# Side-chain substitutions in a minibinder for RNA 2',3'-cyclic phosphodiesterase

A surface that mixes aromatic rings with charged groups poses a double problem: a binder must cover the nonpolar patches while compensating the polar groups that it takes out of water. The RNA 2',3'-cyclic phosphodiesterase from Caldicellulosiruptor presented such a surface, built of strands and loops, to a helical minibinder of 68 residues.

Target sequence: MRTFIGIDFPKSLKEQIVEVQSFLKSISKKGRWKYIDNFHLTLKFLGEIEYEKVEKIRQALEKNLKDFSRFSLKISSCGYFKGHGNLRVVYLKPDGNLEKLNTLFSLVEDAMAEVGFEREKREYTPHITIAQDVVLNEPFENFQKFVESFSFDEIPIEKVILFLSEEIDRKRVYTPIFDIELV

Starting binder sequence: MSVLEFIRELVESEWFQKQSKELREFFEEFLEELEKAESPAELEEKENVAQEVAYEELYSEEFAKELQ

The predicted pose of the binder on its target:
């Protein structure tokens, strides 16, 4: 089972992200556009896991996230990873209570280390992927200005989810296996 | 080991030289972009994004075996 731990978004926020993605499409020659259902924030990639590990992962997360309170983030900026002749990835950047997000990340790392997963050595830098392999007709700065002026709803951080990642009918599908409600 | 350090070692490996042109070009692009980072914060951001791409889009059974 290929899995990761992450945060999902309300439908209304995903629809706002689609509005921003549609602007990017309108200034692009081509691209690969992330499906609305797949917008998320990743906390930790777990890789291929045995089915028998799922309960251990759930118990470790439940223990370590006990009494961790809900919070919210903002979306205020964007970035890209350049490829050869394109933008290989275009993403939105969360902002706001990043200190609490880093604490949540550290608790997830602690929980997964208890189960036997390697700790992430680099600093956590959150991002929300919206497109890949984008060829622009206009400067990226036009997209950047659009994002900075867009009025996003806050990102509610209310659950931590273990996602199954599968390819079904040539489409990437993320399916919640379980979630841990924050307080 | 950082993603940058891993990719540097990978592109110099005999395994890499045996891979398809598409796979070699992908990793060479990753290395080039990571090496252009102008600050530690920019490098960390790019490595997080590159990890997601490798995890979701470019993995294959062959690629996954070599990453271990």
């Amino acid at each position: 089972m290929r899995t990761f731990i992450g945060i999902d978004f309300p439908k209304s926020l995903k629809e706002q992200i689609v509005e921003v993605q549609s602007f990017l499409k309108s200034i692009s020659k081509k691209g690969r556009w992330k499906y609305i259902d797949n917008f998320h924030l990743t906390l930790k990639f777990l890789g291929e896991i045995e089915y028998e590990k799922v309960e251990k992962i759930r118990q470790a997360l439940e223990k370590n996230l006990k009494d961790f309170s809900r919070f919210s983030l903002k979306i205020s900026s964007c970035g890209y990873f350049k490829g050869h002749g394109n933008l290989r990835v275009v993403y939105l950047k969360p902002d706001g209570n990043l200190e609490k997000l880093n604490t949540l990340f550290s608790l997830v790392e602690d929980a997964m280390a208890e189960v036997g997963f390697e700790r992430e050595k680099r600093e956590y830098t959150p991002h929300i992927t919206i497109a890949q392999d984008v060829v622009l007709n206009e400067p990226f700065e036009n997209f950047q200005k659009f994002v900075e002026s867009f009025s996003f709803d806050e990102i509610p951080i209310e659950k931590v989810i273990l996602f199954l990642s599968e390819e079904i009918d040539r489409k990437r599908v993320y399916t919640p296996i379980f979630d841990i409600e924050l307080v | 080991m950082s993603v940058l350090e891993f990719i540097r070692e990978l592109v110099e490996s005999e395994w890499f030289q045996k891979q398809s042109k598409e796979l070699r070009e992908f990793f060479e692009e990753f290395l080039e972009e990571l090496e252009k980072a102008e600050s530690p914060a920019e490098l960390e951001e790019k490595e997080n994004v590159a990890q997601e791409v490798a995890y979701e889009e470019l993995y294959s059974e062959e690629f996954a075996k070599e990453l271990q």

All structures, and all gains or losses in binding, were computed rather than measured. Each variant was made from and compared with the best design so far, called the template.

## Helices 3 and 4 against the target's strands

When Glu29→Asp and Tyr55→Phe were put into the binder, predicted affinity rose. The starting design had no reliable bound position. Now Asp29 in helix 3 formed a salt bridge with target Arg88 and a hydrogen bond to His84, while Phe55 in helix 4 lay against target Arg2, Thr3, Phe4, Phe45 and Ser165. Dropping the hydroxyl may have suited that partly aromatic pocket, but neither substitution was tested alone. Both entered the template.

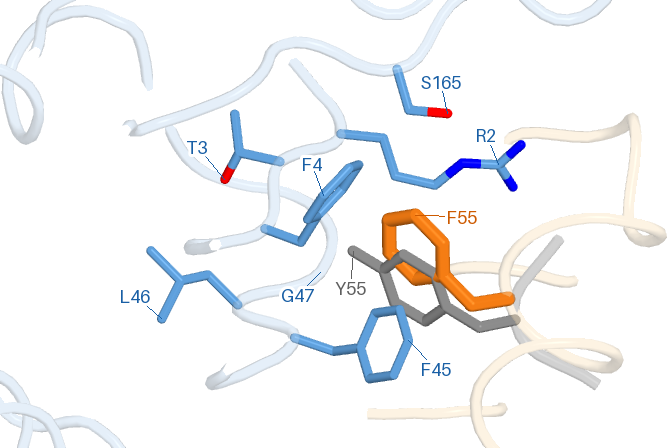
Tyr55→Phe near target Arg2, Phe4 and Phe45, with the old side chain gray, the new one orange and target residues blue. Dashes in these pictures mark polar contacts in a single prediction; only those that persist from model to model count as bonds in the text.

Given Phe30→Ile in helix 3, the model expected greatly improved binding. Phenylalanine had reached target Phe81, Arg88 and Val89, whereas isoleucine touched only Phe81. Meanwhile, binder Phe26 met target Asp133, and binder Glu33 hydrogen-bonded to the backbone of target Lys82. The smaller side chain probably let the helix seat better. Ile30 was carried forward.

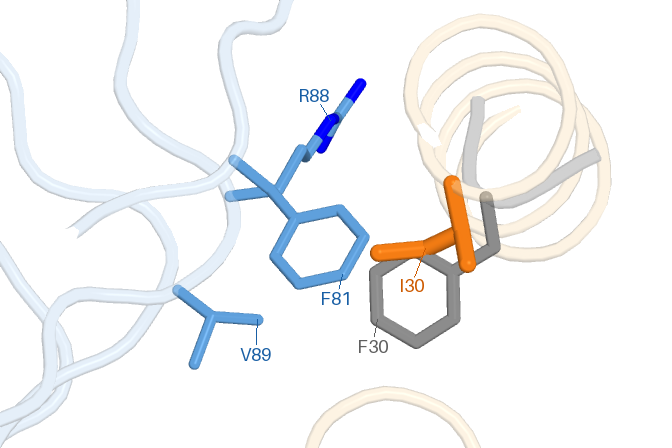
Phe30→Ile beside target Phe81, Arg88 and Val89.

The binder was modified through Glu44→Tyr in helix 4, and its predicted affinity fell. Tyrosine removed a like-charge pairing with target Glu123 and also reached Arg122. However, binder Phe26 and Leu34 lost their respective contacts with target Asp133 and Phe81, and binder Phe55 lost its backbone hydrogen bond to target Arg2. These distant losses apparently outweighed the local relief.

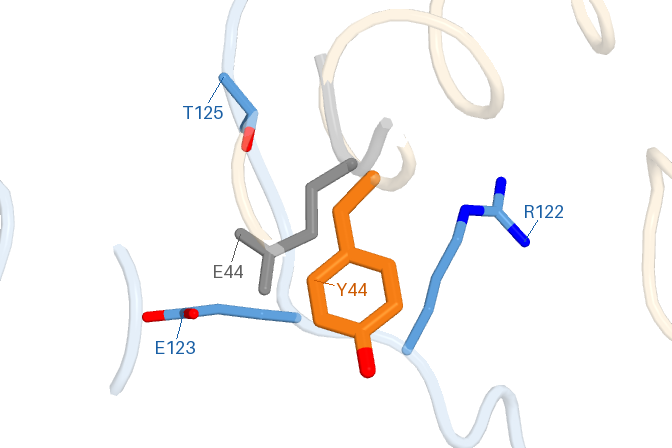
Glu44→Tyr beside target Arg122, Glu123 and Thr125.

When Asp29→Lys and Ile30→Phe were introduced, predicted affinity dropped sharply. The binder could no longer be placed with confidence. Phe30 had allowed a defined complex alongside Asp29, which suggested that lysine added harm by setting a positive charge near target Arg88.

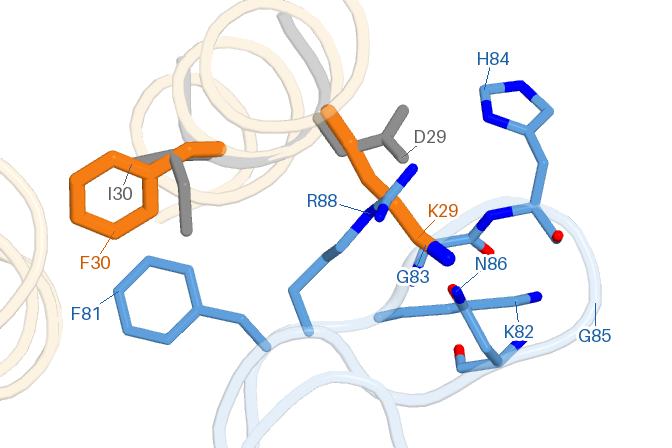
Asp29→Lys and Ile30→Phe laid onto the template's pose, near target Phe81, His84 and Arg88.

Given Ile30→Val and Leu34→Gln, the model expected much weaker binding. Both original helix 3 residues had rested on target Phe81, and the variant had no dependable bound arrangement. Shortening one and making the other polar plausibly left that ring poorly covered.

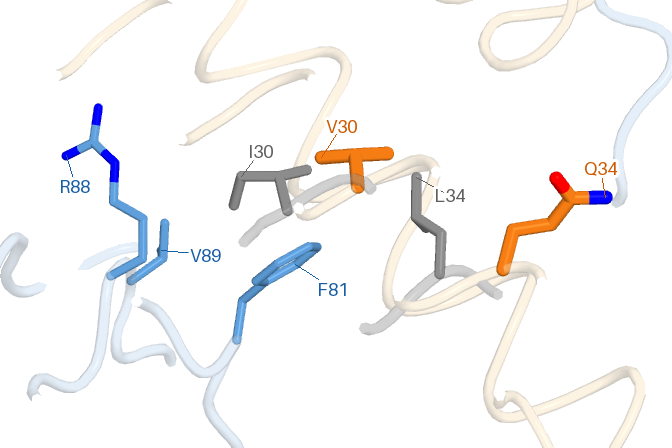
Ile30→Val and Leu34→Gln near target Phe81, Arg88 and Val89.

## Along the face of helix 4

With the binder altered by Val53→Tyr, computed affinity fell steeply. Tyrosine kept valine's contact with target Val89 and added Gln132, but binder Phe55 left target Phe4, and binder Glu56 switched its salt bridge from target Lys34 to Arg172. The large ring seemed to displace the neighboring stretch of helix.

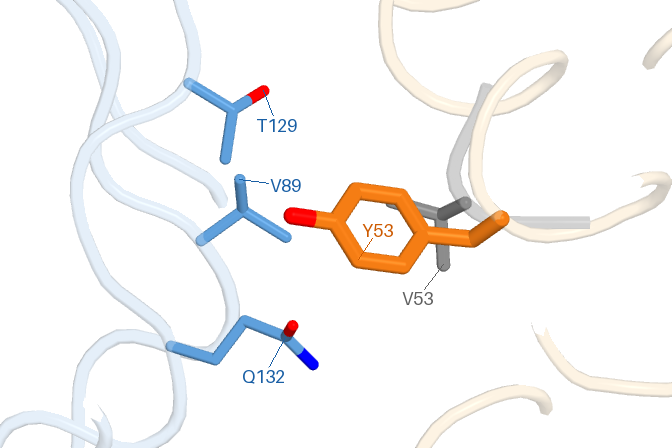
Val53→Tyr beside target Val89, Thr129 and Gln132.

Putting Val49→Gln and Gln51→Asn into the binder greatly lowered predicted affinity. No convincing complex emerged. Val49 had nestled among target Phe81, Val89, Tyr91 and His127, while Gln51 had hydrogen-bonded to target Glu120 and Arg122. Burying a polar amide at the first position, shortening the reach of the second, or both could have been responsible.

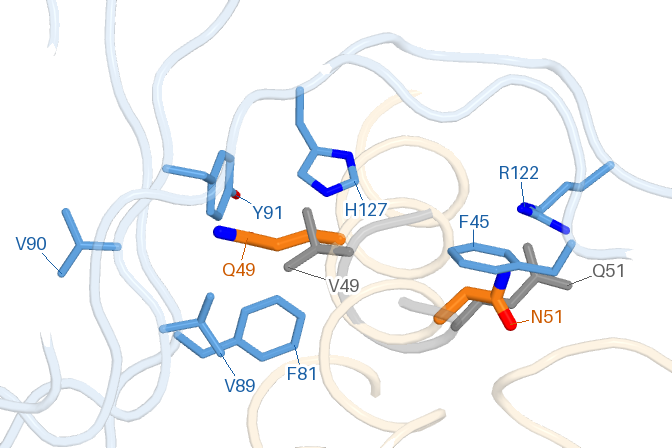
Val49→Gln and Gln51→Asn laid onto the template's pose, near target Phe45, Phe81, Tyr91 and Arg122.

Given Met1→Asp and Glu45→Arg, binding was expected to be much diminished. The binder's first residue had only grazed target Lys121, and aspartate there found no steady partner. Glu45 had made a hydrogen bond to target Tyr91 and a salt bridge with Lys93, whereas arginine retained only the contact with target Thr125. Charge reversal beside the lysine was therefore the likelier cause.

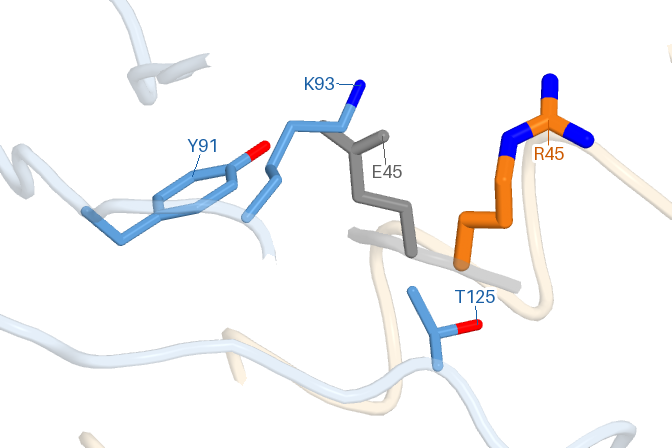
Glu45→Arg beside target Tyr91, Lys93 and Thr125.

The binder received Gln51→Phe and Leu58→Glu, and its modelled affinity fell substantially. Phe51 still touched target Phe45 but could not replace glutamine's hydrogen bonds to target Glu120 and Arg122. Glu58, in the loop after helix 4, gained a salt bridge with target Arg32, while binder Phe55 lost target Phe4. The new ion pair apparently could not offset the losses.

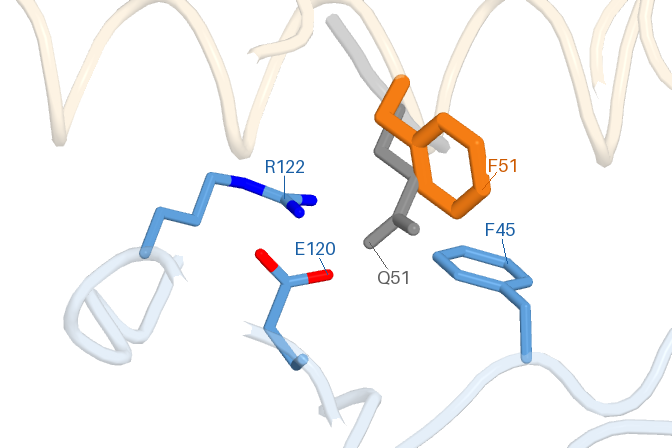
Gln51→Phe beside target Phe45, Glu120 and Arg122.

## Nonpolar and charged positions on the two helices

When Phe26→Val and Ile30→Glu were placed in helix 3, predicted affinity dropped heavily. The binding geometry became uncertain. Valine probably could not reach target Arg88 and Asp133 as phenylalanine had, and glutamate brought a charge to the position facing target Phe81.

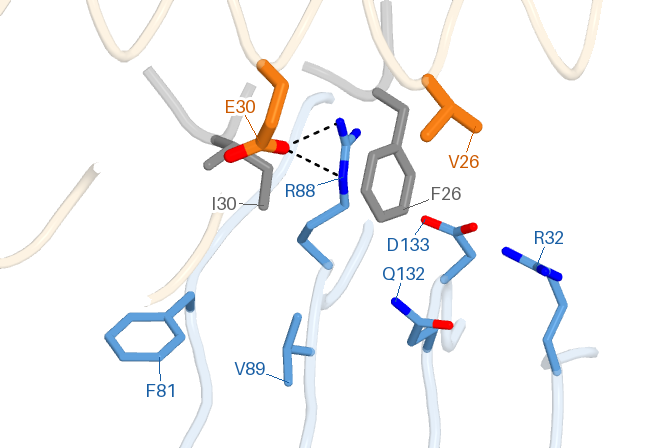
Phe26→Val and Ile30→Glu near target Phe81, Arg88 and Asp133.

Given Leu34→Phe and Val53→Ile, the model expected far poorer binding. It found no trustworthy placement, although both positions stayed hydrophobic. The original residues had met target Phe81 and Val89, respectively, and one or both sites may have lacked room for more bulk.

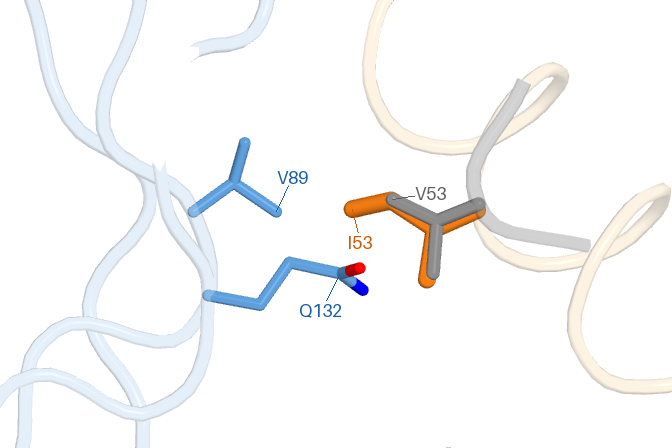
Val53→Ile beside target Val89 and Gln132.

The binder was changed through Glu56→Tyr in helix 4, and its predicted affinity fell sharply. Glutamate had formed a salt bridge with target Lys34 and a hydrogen bond to Tyr174. Tyrosine instead lay against target Arg2, Thr3 and Phe45 and bonded to the Gly47 backbone. Binder Phe55 lost target Arg2 and Phe4, suggesting that the adjacent rings competed for one pocket.

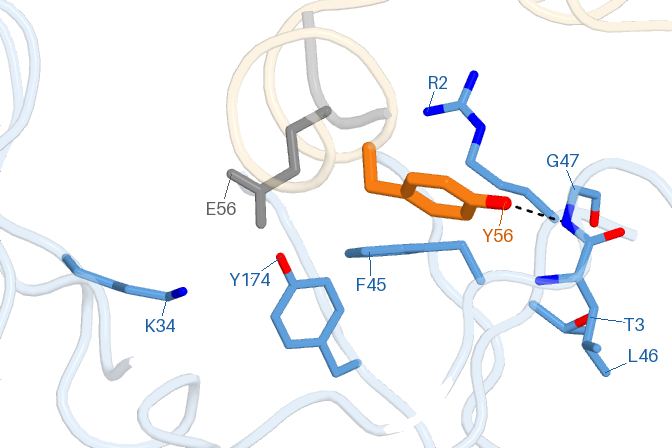
Glu56→Tyr among target Arg2, Lys34, Phe45 and Tyr174.

When Glu52→Leu was put into helix 4, computed affinity declined greatly. No reliable complex remained. Glutamate had paired with target Lys34 and hydrogen-bonded to His127 and Thr129. Leucine could do neither, and presumably left this polar cluster unsatisfied.

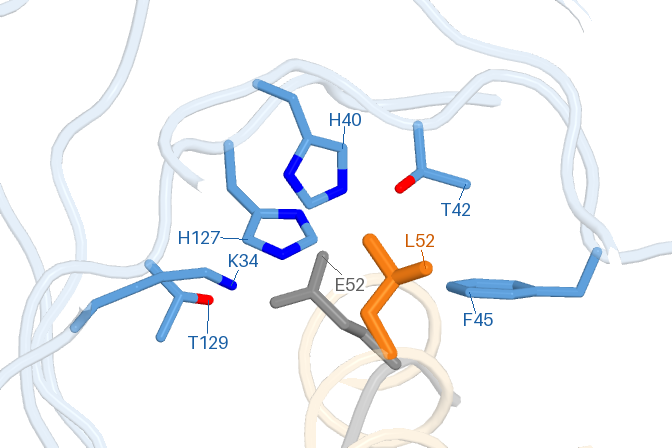
Glu52→Leu laid onto the template's pose, near target Lys34, His127 and Thr129.

Given Phe26→Asp, the model expected severely diminished binding. Aspartate gained a salt bridge with target Arg88 but sat near the like charge of target Asp133, where the ring had rested. Binder Asp29 also lost its hydrogen bond to target His84. An uncharged ring appeared to suit this mixed-charge patch better.

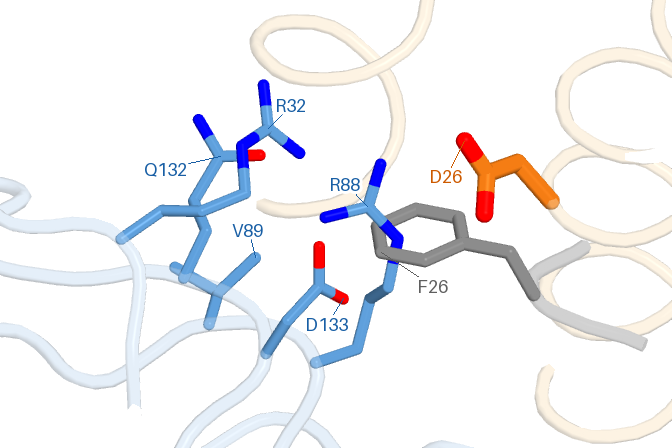
Phe26→Asp beside target Arg88, Gln132 and Asp133.

Helix 4 was modified through Lys46→Tyr and Glu57→Gln, and predicted affinity fell. Tyrosine contacted target Phe81 just as lysine had. Glutamine only brushed target Arg32 and Gln132, giving up glutamate's salt bridge and hydrogen bond. That loss was a plausible cause, although binder Leu34 also parted from target Phe81.

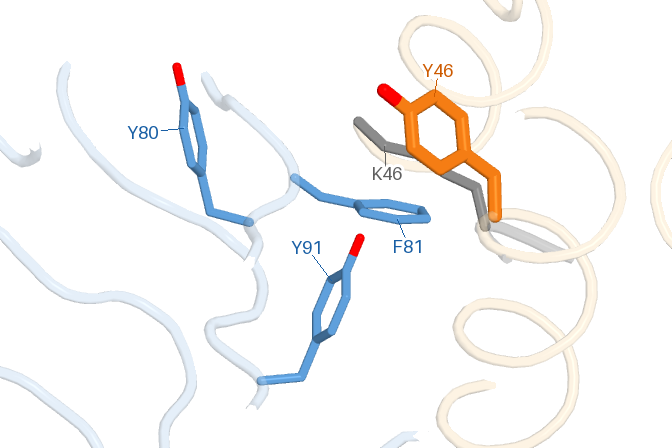
Lys46→Tyr beside target Tyr80, Phe81 and Tyr91.

## The binder's C-terminal segment and the target's Phe81 patch

When Tyr59→Pro and Ala64→Asp were put into the binder, predicted affinity rose greatly. Proline, in the loop before helix 5, gave up most of tyrosine's contact with target Arg2. Asp64 hydrogen-bonded to the backbone of target Glu48, whereas alanine had lacked a steady partner. Binder Ser60 also bonded to target Glu48, and binder Phe63 met target Phe45. A stiffer loop and a new polar anchor may have seated helix 5, though their contributions were not separated. Both joined the template.

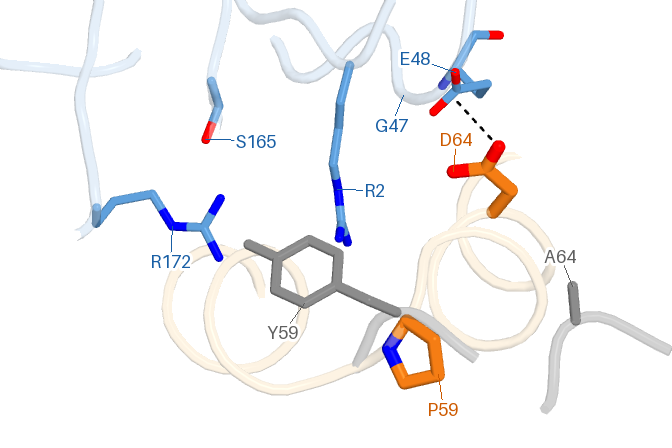
Tyr59→Pro and Ala64→Asp near target Arg2, Gly47 and Glu48.

Given Ile30→Met, the model expected weaker binding. Methionine still touched target Phe81, but binder Phe26 lost target Asp133, and binder Asp29 lost its contact with target Gly83 and its hydrogen bond to His84. Like phenylalanine, the longer side chain may have disturbed the seating of helix 3.

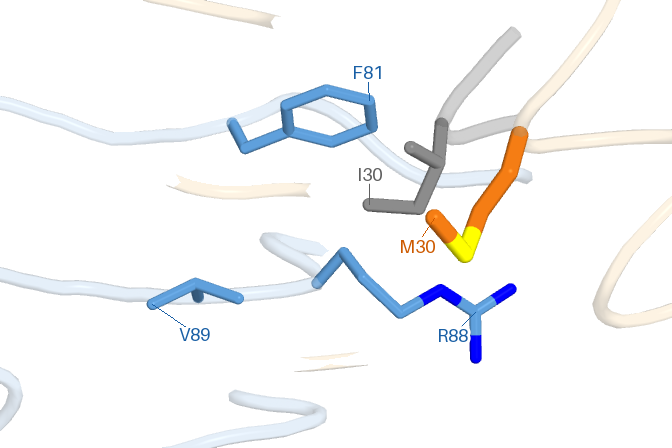
Ile30→Met beside target Phe81, Arg88 and Val89.

The binder was altered through Val49→His, and its computed affinity fell steeply. Histidine gained a hydrogen bond to target Tyr91 but lost valine's contact with Val89, and binder Asp29, Glu33 and Leu34 each lost an interaction. This pocket seemed to prefer a small nonpolar residue, consistent with the earlier variant containing Gln49.

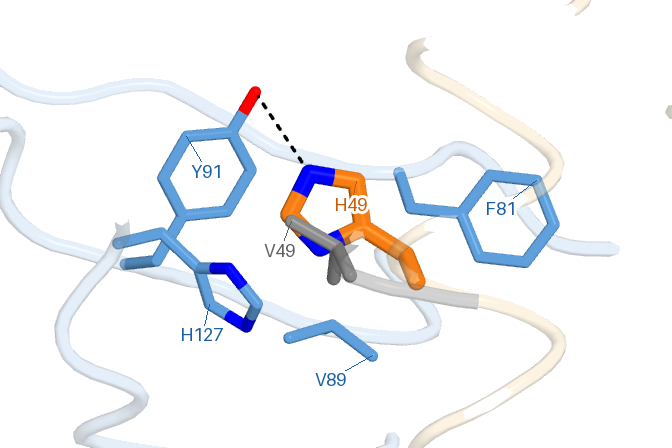
Val49→His among target Phe81, Val89, Tyr91 and His127.

## The interface as a whole

The best design carried Glu29→Asp, Phe30→Ile, Tyr55→Phe, Tyr59→Pro and Ala64→Asp. Its interface was modelled with confidence, and its predicted binding far exceeded that of the start.

Final binder sequence: MSVLEFIRELVESEWFQKQSKELREFFEDILEELEKAESPAELEEKENVAQEVAFEELPSEEFDKELQ

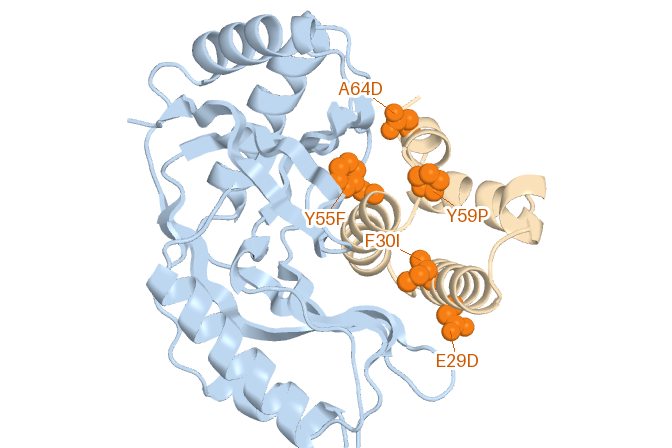
The final complex, with the target pale blue, the binder pale orange and side chains differing from the start as orange spheres.

The predictions favored a binder whose helix 4 carried much of the interface, with small hydrophobes at Val49 and Val53 and an aromatic ring at Phe55. Around them, binder Glu45 paired with target Lys93, binder Glu52 and Glu56 with target Lys34, and binder Glu57 with target Arg32, while binder Gln51 supplied hydrogen bonds. On helix 3, they favored a ring at position 26, a short acid at 29, and Ile30 and Leu34 against target Phe81. Binder Pro59 and Asp64 were favored as a pair, with helix 5 engaging the target.

They disfavored bulky residues at binder positions 30, 49 and 53, an acid at 26, and replacement of the glutamates that faced the target's basic residues. A new local contact was generally a poor trade when it cost established contacts elsewhere.